# Designing a minibinder against a DUF2000 family protein

The target was a DUF2000 family protein from Providencia huaxiensis.

Target sequence: MIFNPAEHRCAIVVNQDLSNGLVMNAASVIGVSLGNKVNNIVGEDLNSTDNINYPGVIYVPLPILKSPEQYIKEIEVAALKVNEIYVIPFRVC

Starting binder sequence: PLVLLLTPPKGKVKPSKETKKKGRKILKKVVETDNPTEEDQEEFKEVLAAAVAAAEESEDGNLDTFAEFFGDD

The two are predicted to dock like this:
């Protein structure tokens, strides 16, 4: 899909029972997949006056929310029934 | 874990206790309905957008906000 910041917002939802270390790892690997799978979500590179190129990053907020596992499953089911919500489930070992 | 990509509703609402109460109700309704109406779909999107907006503004880094919109707590 093609991300449009005028039309889309995004968030990562994780199981509230994960430790902070596991949350950070899950968010990191999901972010890599998101940048690879979703077109136009990574911003332009920056070039400094000293010719140092800084790679672009996601240009919208990417909040990380905790939820009981039960509600994550329910939101996945519900979101699949609603046209303008895109749900991308991740399996994180 | 999952990622939500959503179209925010126009003329945006701030998170509130009223939005949280609606969240529990509409989530159950959409989960239980095979073919939710356009009105129910819009209400669900409104609640999700409010949860995401609250997470974006949270001083605690947005980690606990989602449960408040859909949980019994």
């Amino acid at each position: 899909m093609i991300f449009n910041p005028a039309e889309h917002r995004c968030a990562i939802v994780v199981n509230q029972d994960l430790s902070n270390g596991l949350v950070m790892n899950a968010a990191s690997v999901i972010g890599v997949s998101l940048g690879n799978k979703v077109n136009n979500i990574v911003g332009e590179d920056l070039n400094s006056t000293d010719n140092i190129n800084y790679p672009g990053v996601i240009y919208v907020p990417l909040p990380i929310l905790k939820s009981p596992e039960q509600y994550i499953k329910e939101i996945e089911v519900a979101a699949l029934k609603v046209n303008e919500i895109y749900v991308i489930p991740f399996r994180v070992c | 874990p999952l990622v939500l990509l959503l179209t925010p509703p126009k003329g945006k609402v701030k998170p509130s206790k009223e939005t949280k109460k609606k969240g529990r109700k509409i989530l159950k309704k959409v989960v239980e309905t095979d073919n939710p109406t356009e009105e129910d779909q819009e209400e669900f999107k409104e609640v999700l957008a409010a949860a995401v907006a609250a997470a974006e503004e949270s001083e605690d880094g947005n980690l606990d906000t989602f449960a408040e919109f859909f949980g019994d707590d």

All structures and changes in binding described here were computed, and none was measured.

1. D34→N + L63→F left predicted binding essentially unchanged. Both loop residues kept much of their role: binder position 34 still only grazed target K81, and F63 retained the backbone hydrogen bond to target K66, though it lost the packing against that lysine. The starting design remained the current lead.

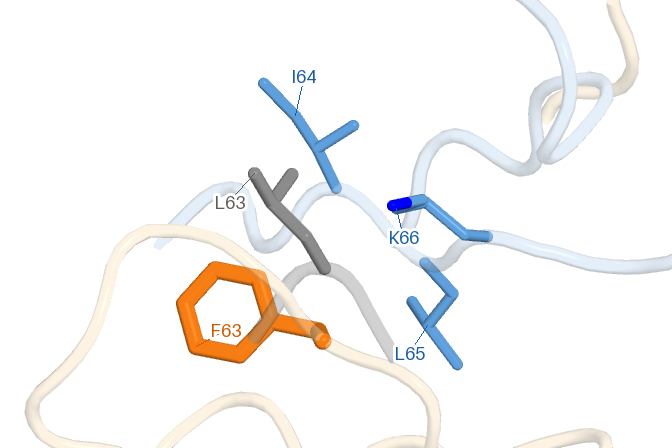
L63→F beside target I64, L65 and K66, with the old side chain in gray, the new one in orange and target residues in blue. Here and below, any dashes link polar atoms that lie close in one sampled model; a bond that most other predictions lack is treated as absent in the text.

2. The predicted effect of E32→D + F70→L was neutral, and neither was kept. Either acid at binder position 32 hardly reached target K81. In the third helix, L70 preserved the phenylalanine's contact with target I75 and added Y71, suggesting that an aromatic ring was dispensable there.

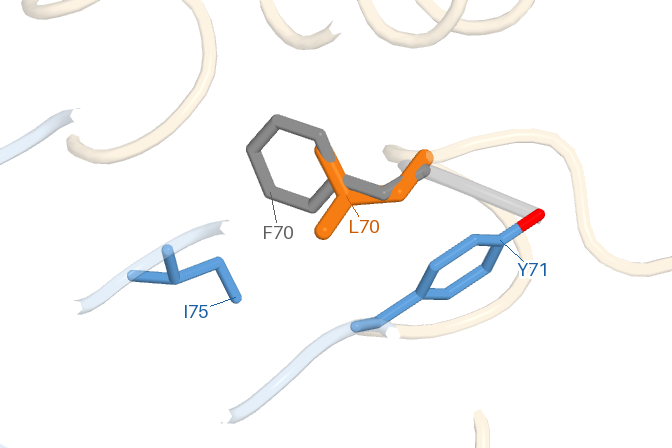
F70→L with target Y71 and I75.

3. P8→Y + F66→M gave a predicted gain and became the current lead. Binder P8, in the N-terminal strand, had rested against target H8 and R9. Tyrosine, which has the backbone NH that proline lacks, hydrogen-bonded to the main chain of target R9 and lay against R9 and C10. The strand's register moved by two residues: binder L4 now paired with target V13, L6 with A11, and V3 with F90. M66 only brushed the target surface around V13, L65 and I75 that the phenylalanine had covered. The new pairing plausibly explained the gain, but neither substitution was tested alone.

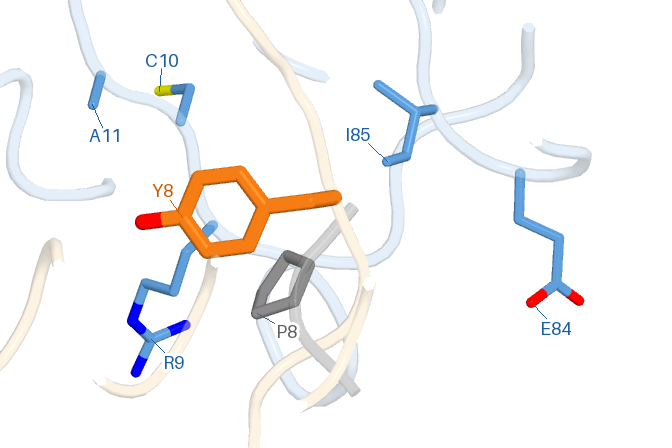
P8→Y with target R9, C10, A11, E84 and I85, the old binder overlaid on the new pose.

4. P9→A + K10→R + E42→D was predicted to bind worse and was dropped. Binder A9 lost the proline's contact with target E84, and R10 traded the lysine's backbone bond to target E7 for contacts with P5 and A6. D42 no longer sat near the like charge of target E84, but binder V3 lost its hold on target V14, A26 and F90. Disturbing one end of the strand seemed to have unsettled the other.

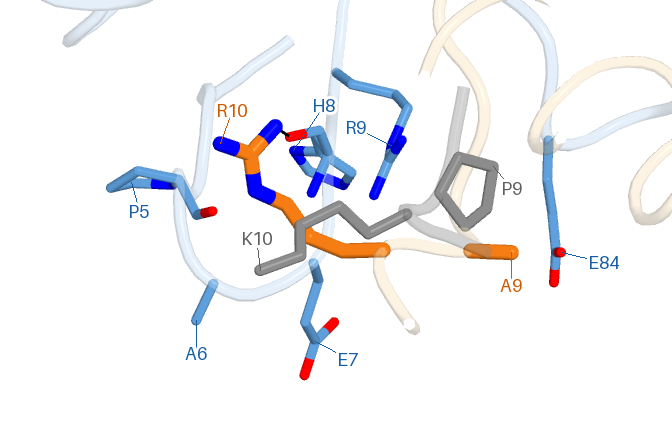
K10→R and P9→A with target P5, A6, E7, H8, R9 and E84.

5. L4→E + Q41→Y + A67→V brought a large predicted loss. Binder L4 had paired with target V13 and nestled among I72, I75, E76, V87 and P89; glutamate made only glancing contacts. A carboxylate is a poor match for a mostly nonpolar pocket with an acid beside it. In the helices, binder Y41 gave up the glutamine's hydrogen bonds to target N83, and V67 met target P68 instead of Y71, so the cost may have been shared. The current lead stayed.

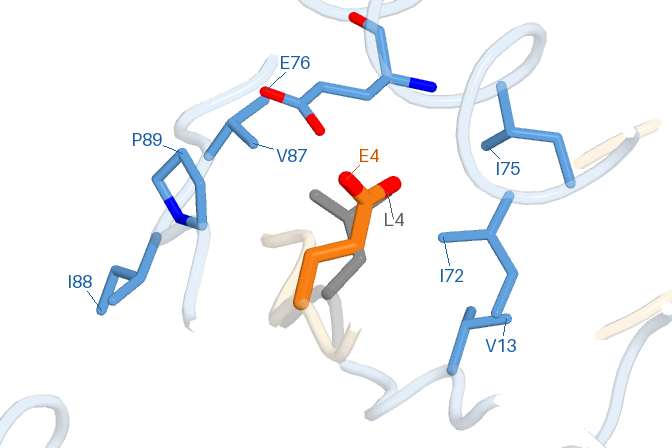
L4→E with target V13, I72, I75, E76, V87, I88 and P89.

6. For L2→V + L4→D + E56→M the predicted effect was negative, and the design was set aside. Binder D4 kept the backbone bond to target V13 but lost the hydrophobic contacts and placed its charge near target E76. The shorter V2 still reached target I72 and K73, but no longer E76, P89 or R91. Binder M56 added target P61, which apparently did not compensate.

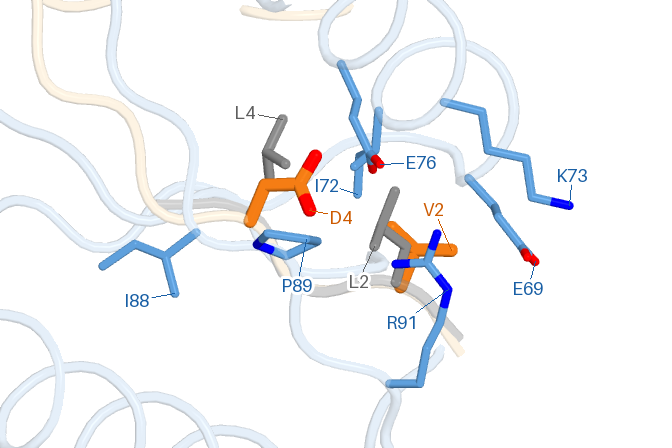
L4→D and L2→V with target E69, I72, K73, E76, I88, P89 and R91.

7. L4→Y + L5→F + K10→F was predicted to bind far worse and was discarded. Binder L5 had paired with target I88 and filled a patch formed by I12, I30, L34 and I88, across the strand from L4. Neither aromatic replacement at 4 or 5 made more than light contact, and F10 lost the lysine's hold on target E7 and R9. The rings were hydrophobic enough but probably the wrong shape.

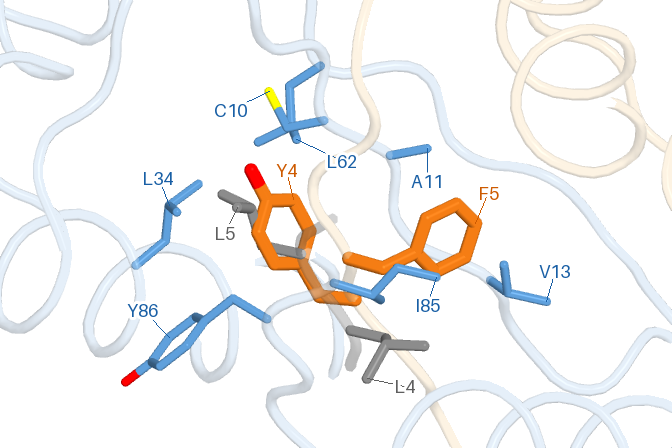
L4→Y and L5→F with target C10, A11, V13, L34, L62, I85 and Y86, the old binder overlaid on the new pose.

8. T7→P + Y8→F produced a predicted loss and was not kept. Binder T7 had bonded to the backbone of target Y86 and touched M1, F3 and C10; proline met only target E84. The strand slid back to its starting register, with binder F8 pairing with target E7 instead of R9. Removing a backbone NH within the strand was the likelier cause, although the lost tyrosine hydroxyl could not be excluded.

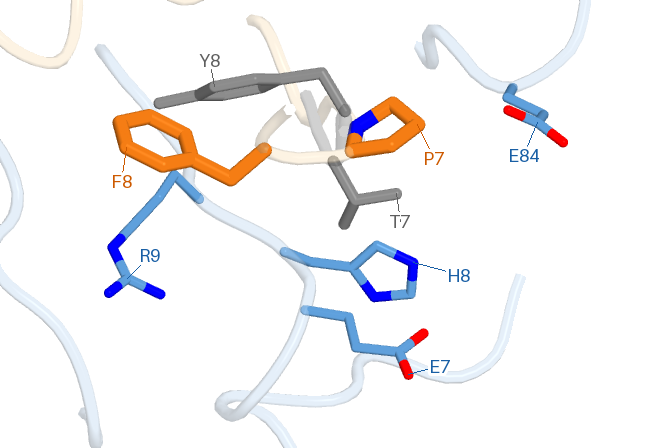
T7→P and Y8→F with target E7, H8, R9 and E84, the old binder overlaid on the new pose.

9. With L6→G + L27→V + G71→S, the predicted loss was large, so the current lead stood. Binder L6 had paired with target A11 and leaned against V87, whereas glycine paired with target R9 as the strand slipped back. In the first helix, V27 lost the leucine's packing against target E74 and I75. S71 gained target Y71, probably a small return for trimming two hydrophobic anchors.

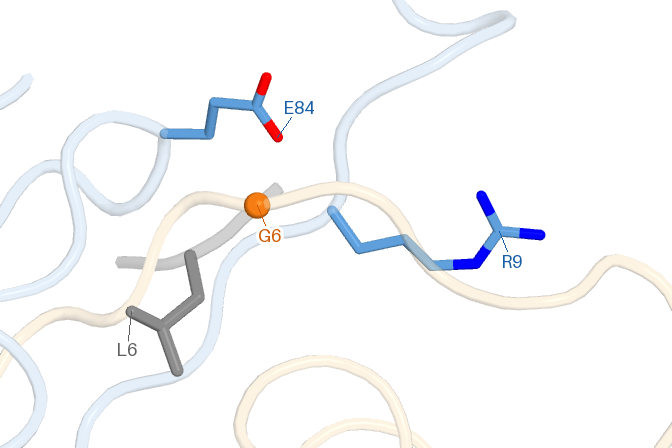
L6→G with target R9 and E84, the old binder overlaid on the new pose.

10. L4→M + L27→K was predicted to bind much worse and went no further. The binder could not be placed reliably, so there were no new contacts to interpret. Both leucines had touched target I75, and a more flexible chain together with a charged one may have undermined that shared patch.

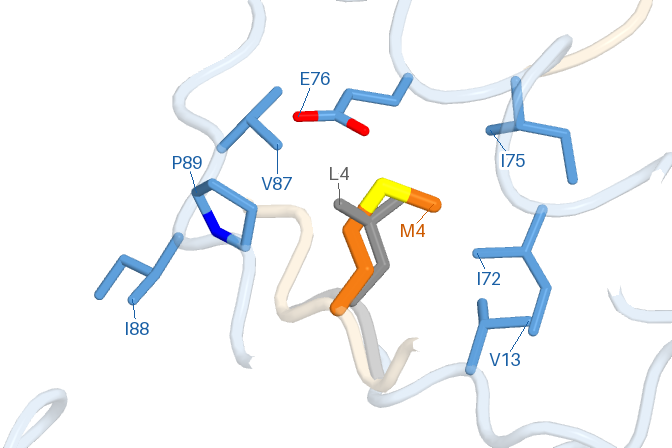
L4→M with target V13, I72, I75, E76, V87, I88 and P89.

11. The predicted effect of L6→Y + L48→M was negative, and both were dropped. Binder Y6 left target A11 and V87 to pair with R9 and lie against R9, C10 and I85. M48, in the second helix, made firmer contact with target I85 than leucine had. The strand had again reverted to its starting register, however, suggesting that tyrosine fitted poorly in the leucine's place.

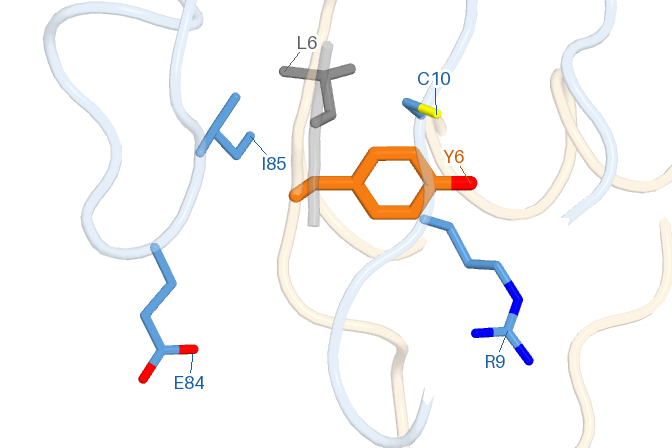
L6→Y with target R9, C10, E84 and I85, the old binder overlaid on the new pose.

12. L6→F + L27→A + K45→S resulted in a predicted loss and was not carried forward. Binder F6 held the pairing with target A11 and reached V13, I75, A79, I85 and V87, but neighboring L4 lost target I75 and V87. A27 gave up target E74 and I75, while S45 lost the salt bridge to target E84 and the packing against V82 and I85. The ring may have crowded L4, or the shortened helix residues may have outweighed its extra contacts.

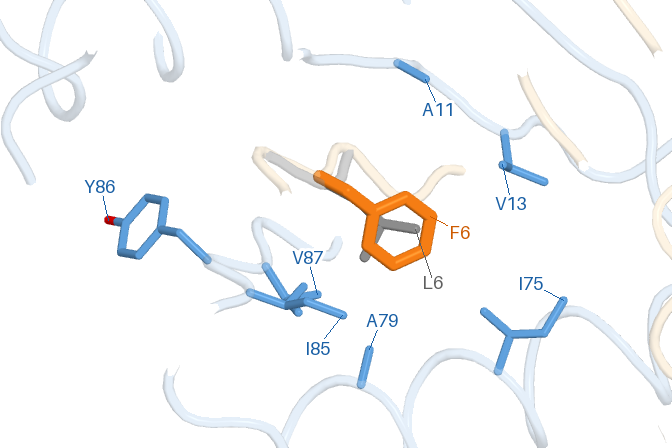
L6→F with target A11, V13, I75, A79, I85, Y86 and V87.

13. P1→L + L48→M had a strongly negative predicted effect and was discarded. Binder P1 had sat against target N15, L18 and V92, with a backbone bond to V92. Leucine only skimmed the area, and binder V3 lost target V14, A26 and F90. M48 now touched target I75. The tip of the strand seemed to have loosened, though M48 had appeared in another losing design and may have contributed.

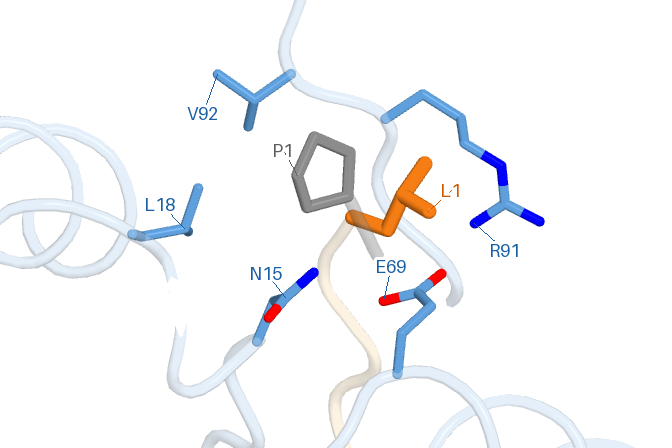
P1→L with target N15, L18, E69, R91 and V92.

14. L5→I + L6→A + L63→R was predicted to bind worse, leaving the current lead in place. Binder I5 paired with target Y86 instead of I88, leaving the I12, I30 and L34 patch, and A6 paired with target R9 instead of A11. This was the starting register once more, perhaps because the new side chains filled the leucines' sites less well. Binder R63 made a backbone bond to target K66, which required no particular side chain.

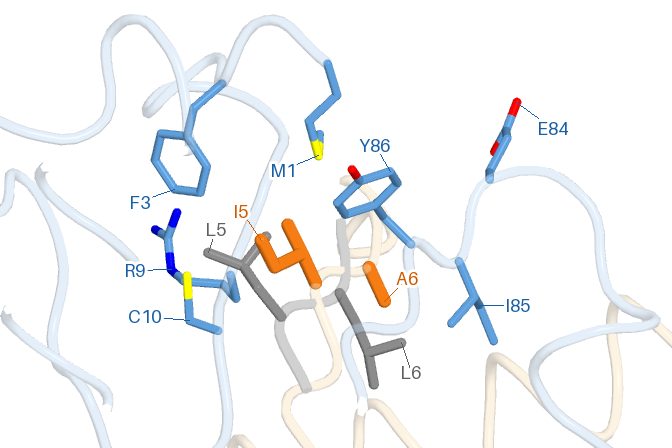
L5→I and L6→A with target M1, F3, R9, C10, E84, I85 and Y86, the old binder overlaid on the new pose.

15. P1→N + T7→V + V30→I yielded a predicted gain and became the current lead. Binder N1 kept the contact with target L18 and the backbone bond to V92, and added a hydrogen bond to N15. V7 preserved the pairing with target Y86 and lay against M1, F3 and Y86, nonpolar neighbors that should suit a methyl group better than threonine's hydroxyl. I30 contacted target A78 and K81 as valine had, and binder M66 settled against target I75. The credit could not be divided among the three substitutions.

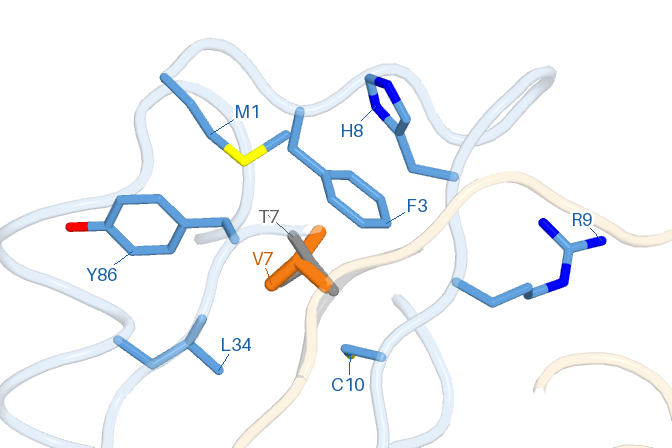
T7→V with target M1, F3, H8, R9, C10, L34 and Y86.

16. L2→N + Y8→L + A53→L made no appreciable difference to predicted binding and was not adopted. Binder N2 exchanged the leucine's packing around target I72 and P89 for hydrogen bonds to the backbones of N15, F90 and V92, while binder N1 moved over to target E76. L8 kept the backbone bond to target R9 without the tyrosine's side-chain contacts, and L53 only grazed that arginine. The main chain at position 8 therefore seemed to matter more than the ring.

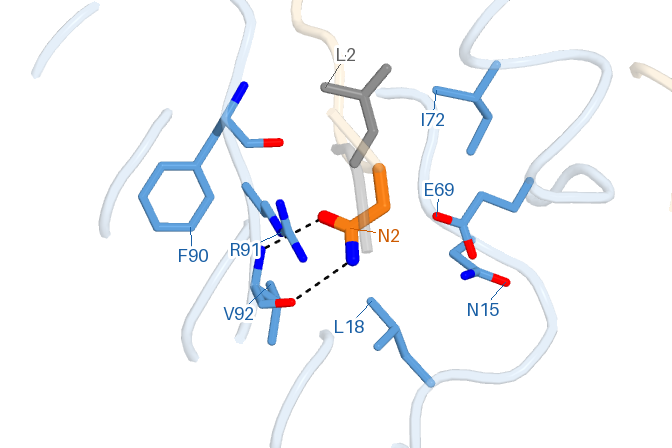
L2→N with target N15, L18, E69, I72, F90, R91 and V92.

17. A large predicted loss followed L2→V + L4→A + V7→E, and none was kept. Binder A4 lost both the pocket contacts and the pairing with target V13. E7 left target M1, F3 and Y86 to pair with R9, and V2 shifted to target V14, I30 and F90. Shrinking one anchor and charging another probably pushed the strand out of register.

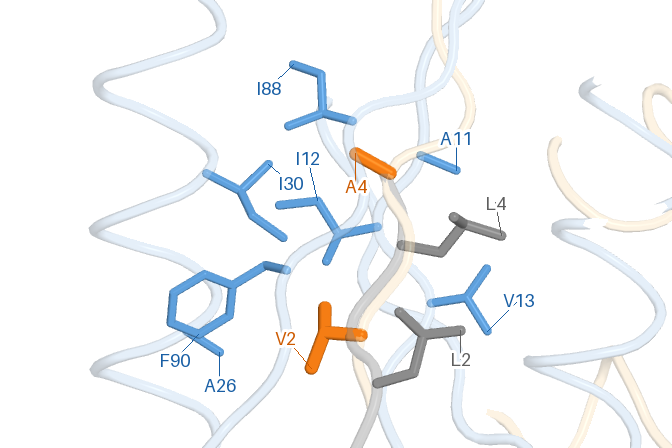
L2→V and L4→A with target A11, I12, V13, A26, I30, I88 and F90.

18. L6→V + Y8→H was predicted to bind far worse and was dropped. Binder V6 paired with target R9 instead of A11 and lost V87, while H8 moved along to pair with target E7. Histidine also hydrogen-bonded to target R9, but binder N1 lost target N15, L18 and V92. As with glycine and alanine, a smaller residue at position 6 accompanied a slipped strand.

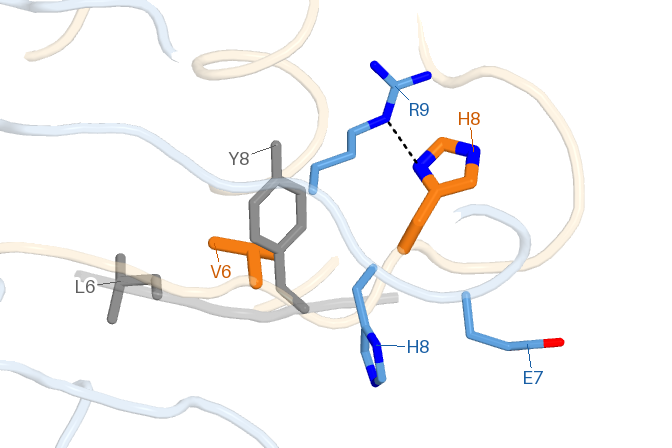
L6→V and Y8→H with target E7, H8 and R9, the old binder overlaid on the new pose.

The best overall was design 15, which carried P1→N + T7→V + P8→Y + V30→I + F66→M. Its interface was modelled with confidence, and it was predicted to bind far better than the start.

Final binder sequence: NLVLLLVYPKGKVKPSKETKKKGRKILKKIVETDNPTEEDQEEFKEVLAAAVAAAEESEDGNLDTMAEFFGDD

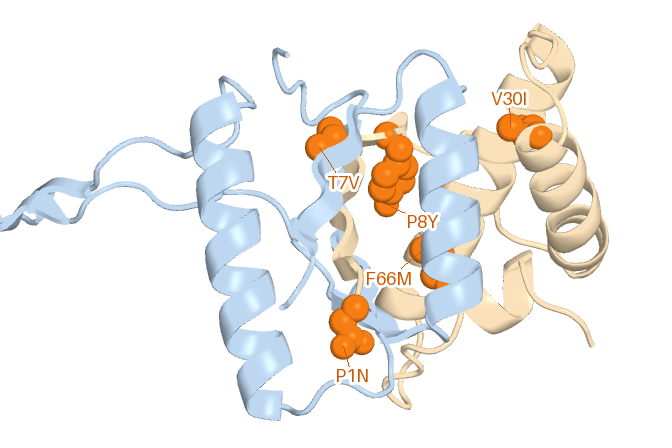
The final complex, with the target in pale blue, the binder in pale orange and side chains that differ from the start as orange spheres.

The predictions favored a binder whose N-terminal strand paired with target strands on both sides, in one particular register: binder positions 4, 6 and 8 with target V13, A11 and R9, and positions 3, 5 and 7 with target F90, I88 and Y86. Leucine was favored at 4 for the pocket around target I72, I75 and V87, at 5 for the I12, I30 and L34 patch, and at 6 against V87. The best design also had small nonpolar side chains at 3 and 7, a residue with a free backbone NH at 8, and an asparagine at 1 bonding to target N15. Its helices added hydrophobic cover, with binder L27 and M66 against target I75 and F44 against target A78, A79, V82 and I85, while binder Q41 and K45 supplied polar partners for target N83 and E84.

The predictions disfavored designs with acids at binder positions 4 or 7, proline at 7, leucine at 1, shorter or charged residues at 27, or any tested replacement of the leucines at 4 to 6. Every substitution came in combination, so these were trends rather than isolated effects. Positions 2 and 8 and the peripheral 32, 34, 63 and 70 each tolerated some change, but new contacts elsewhere never made up for a strand that had slipped out of register.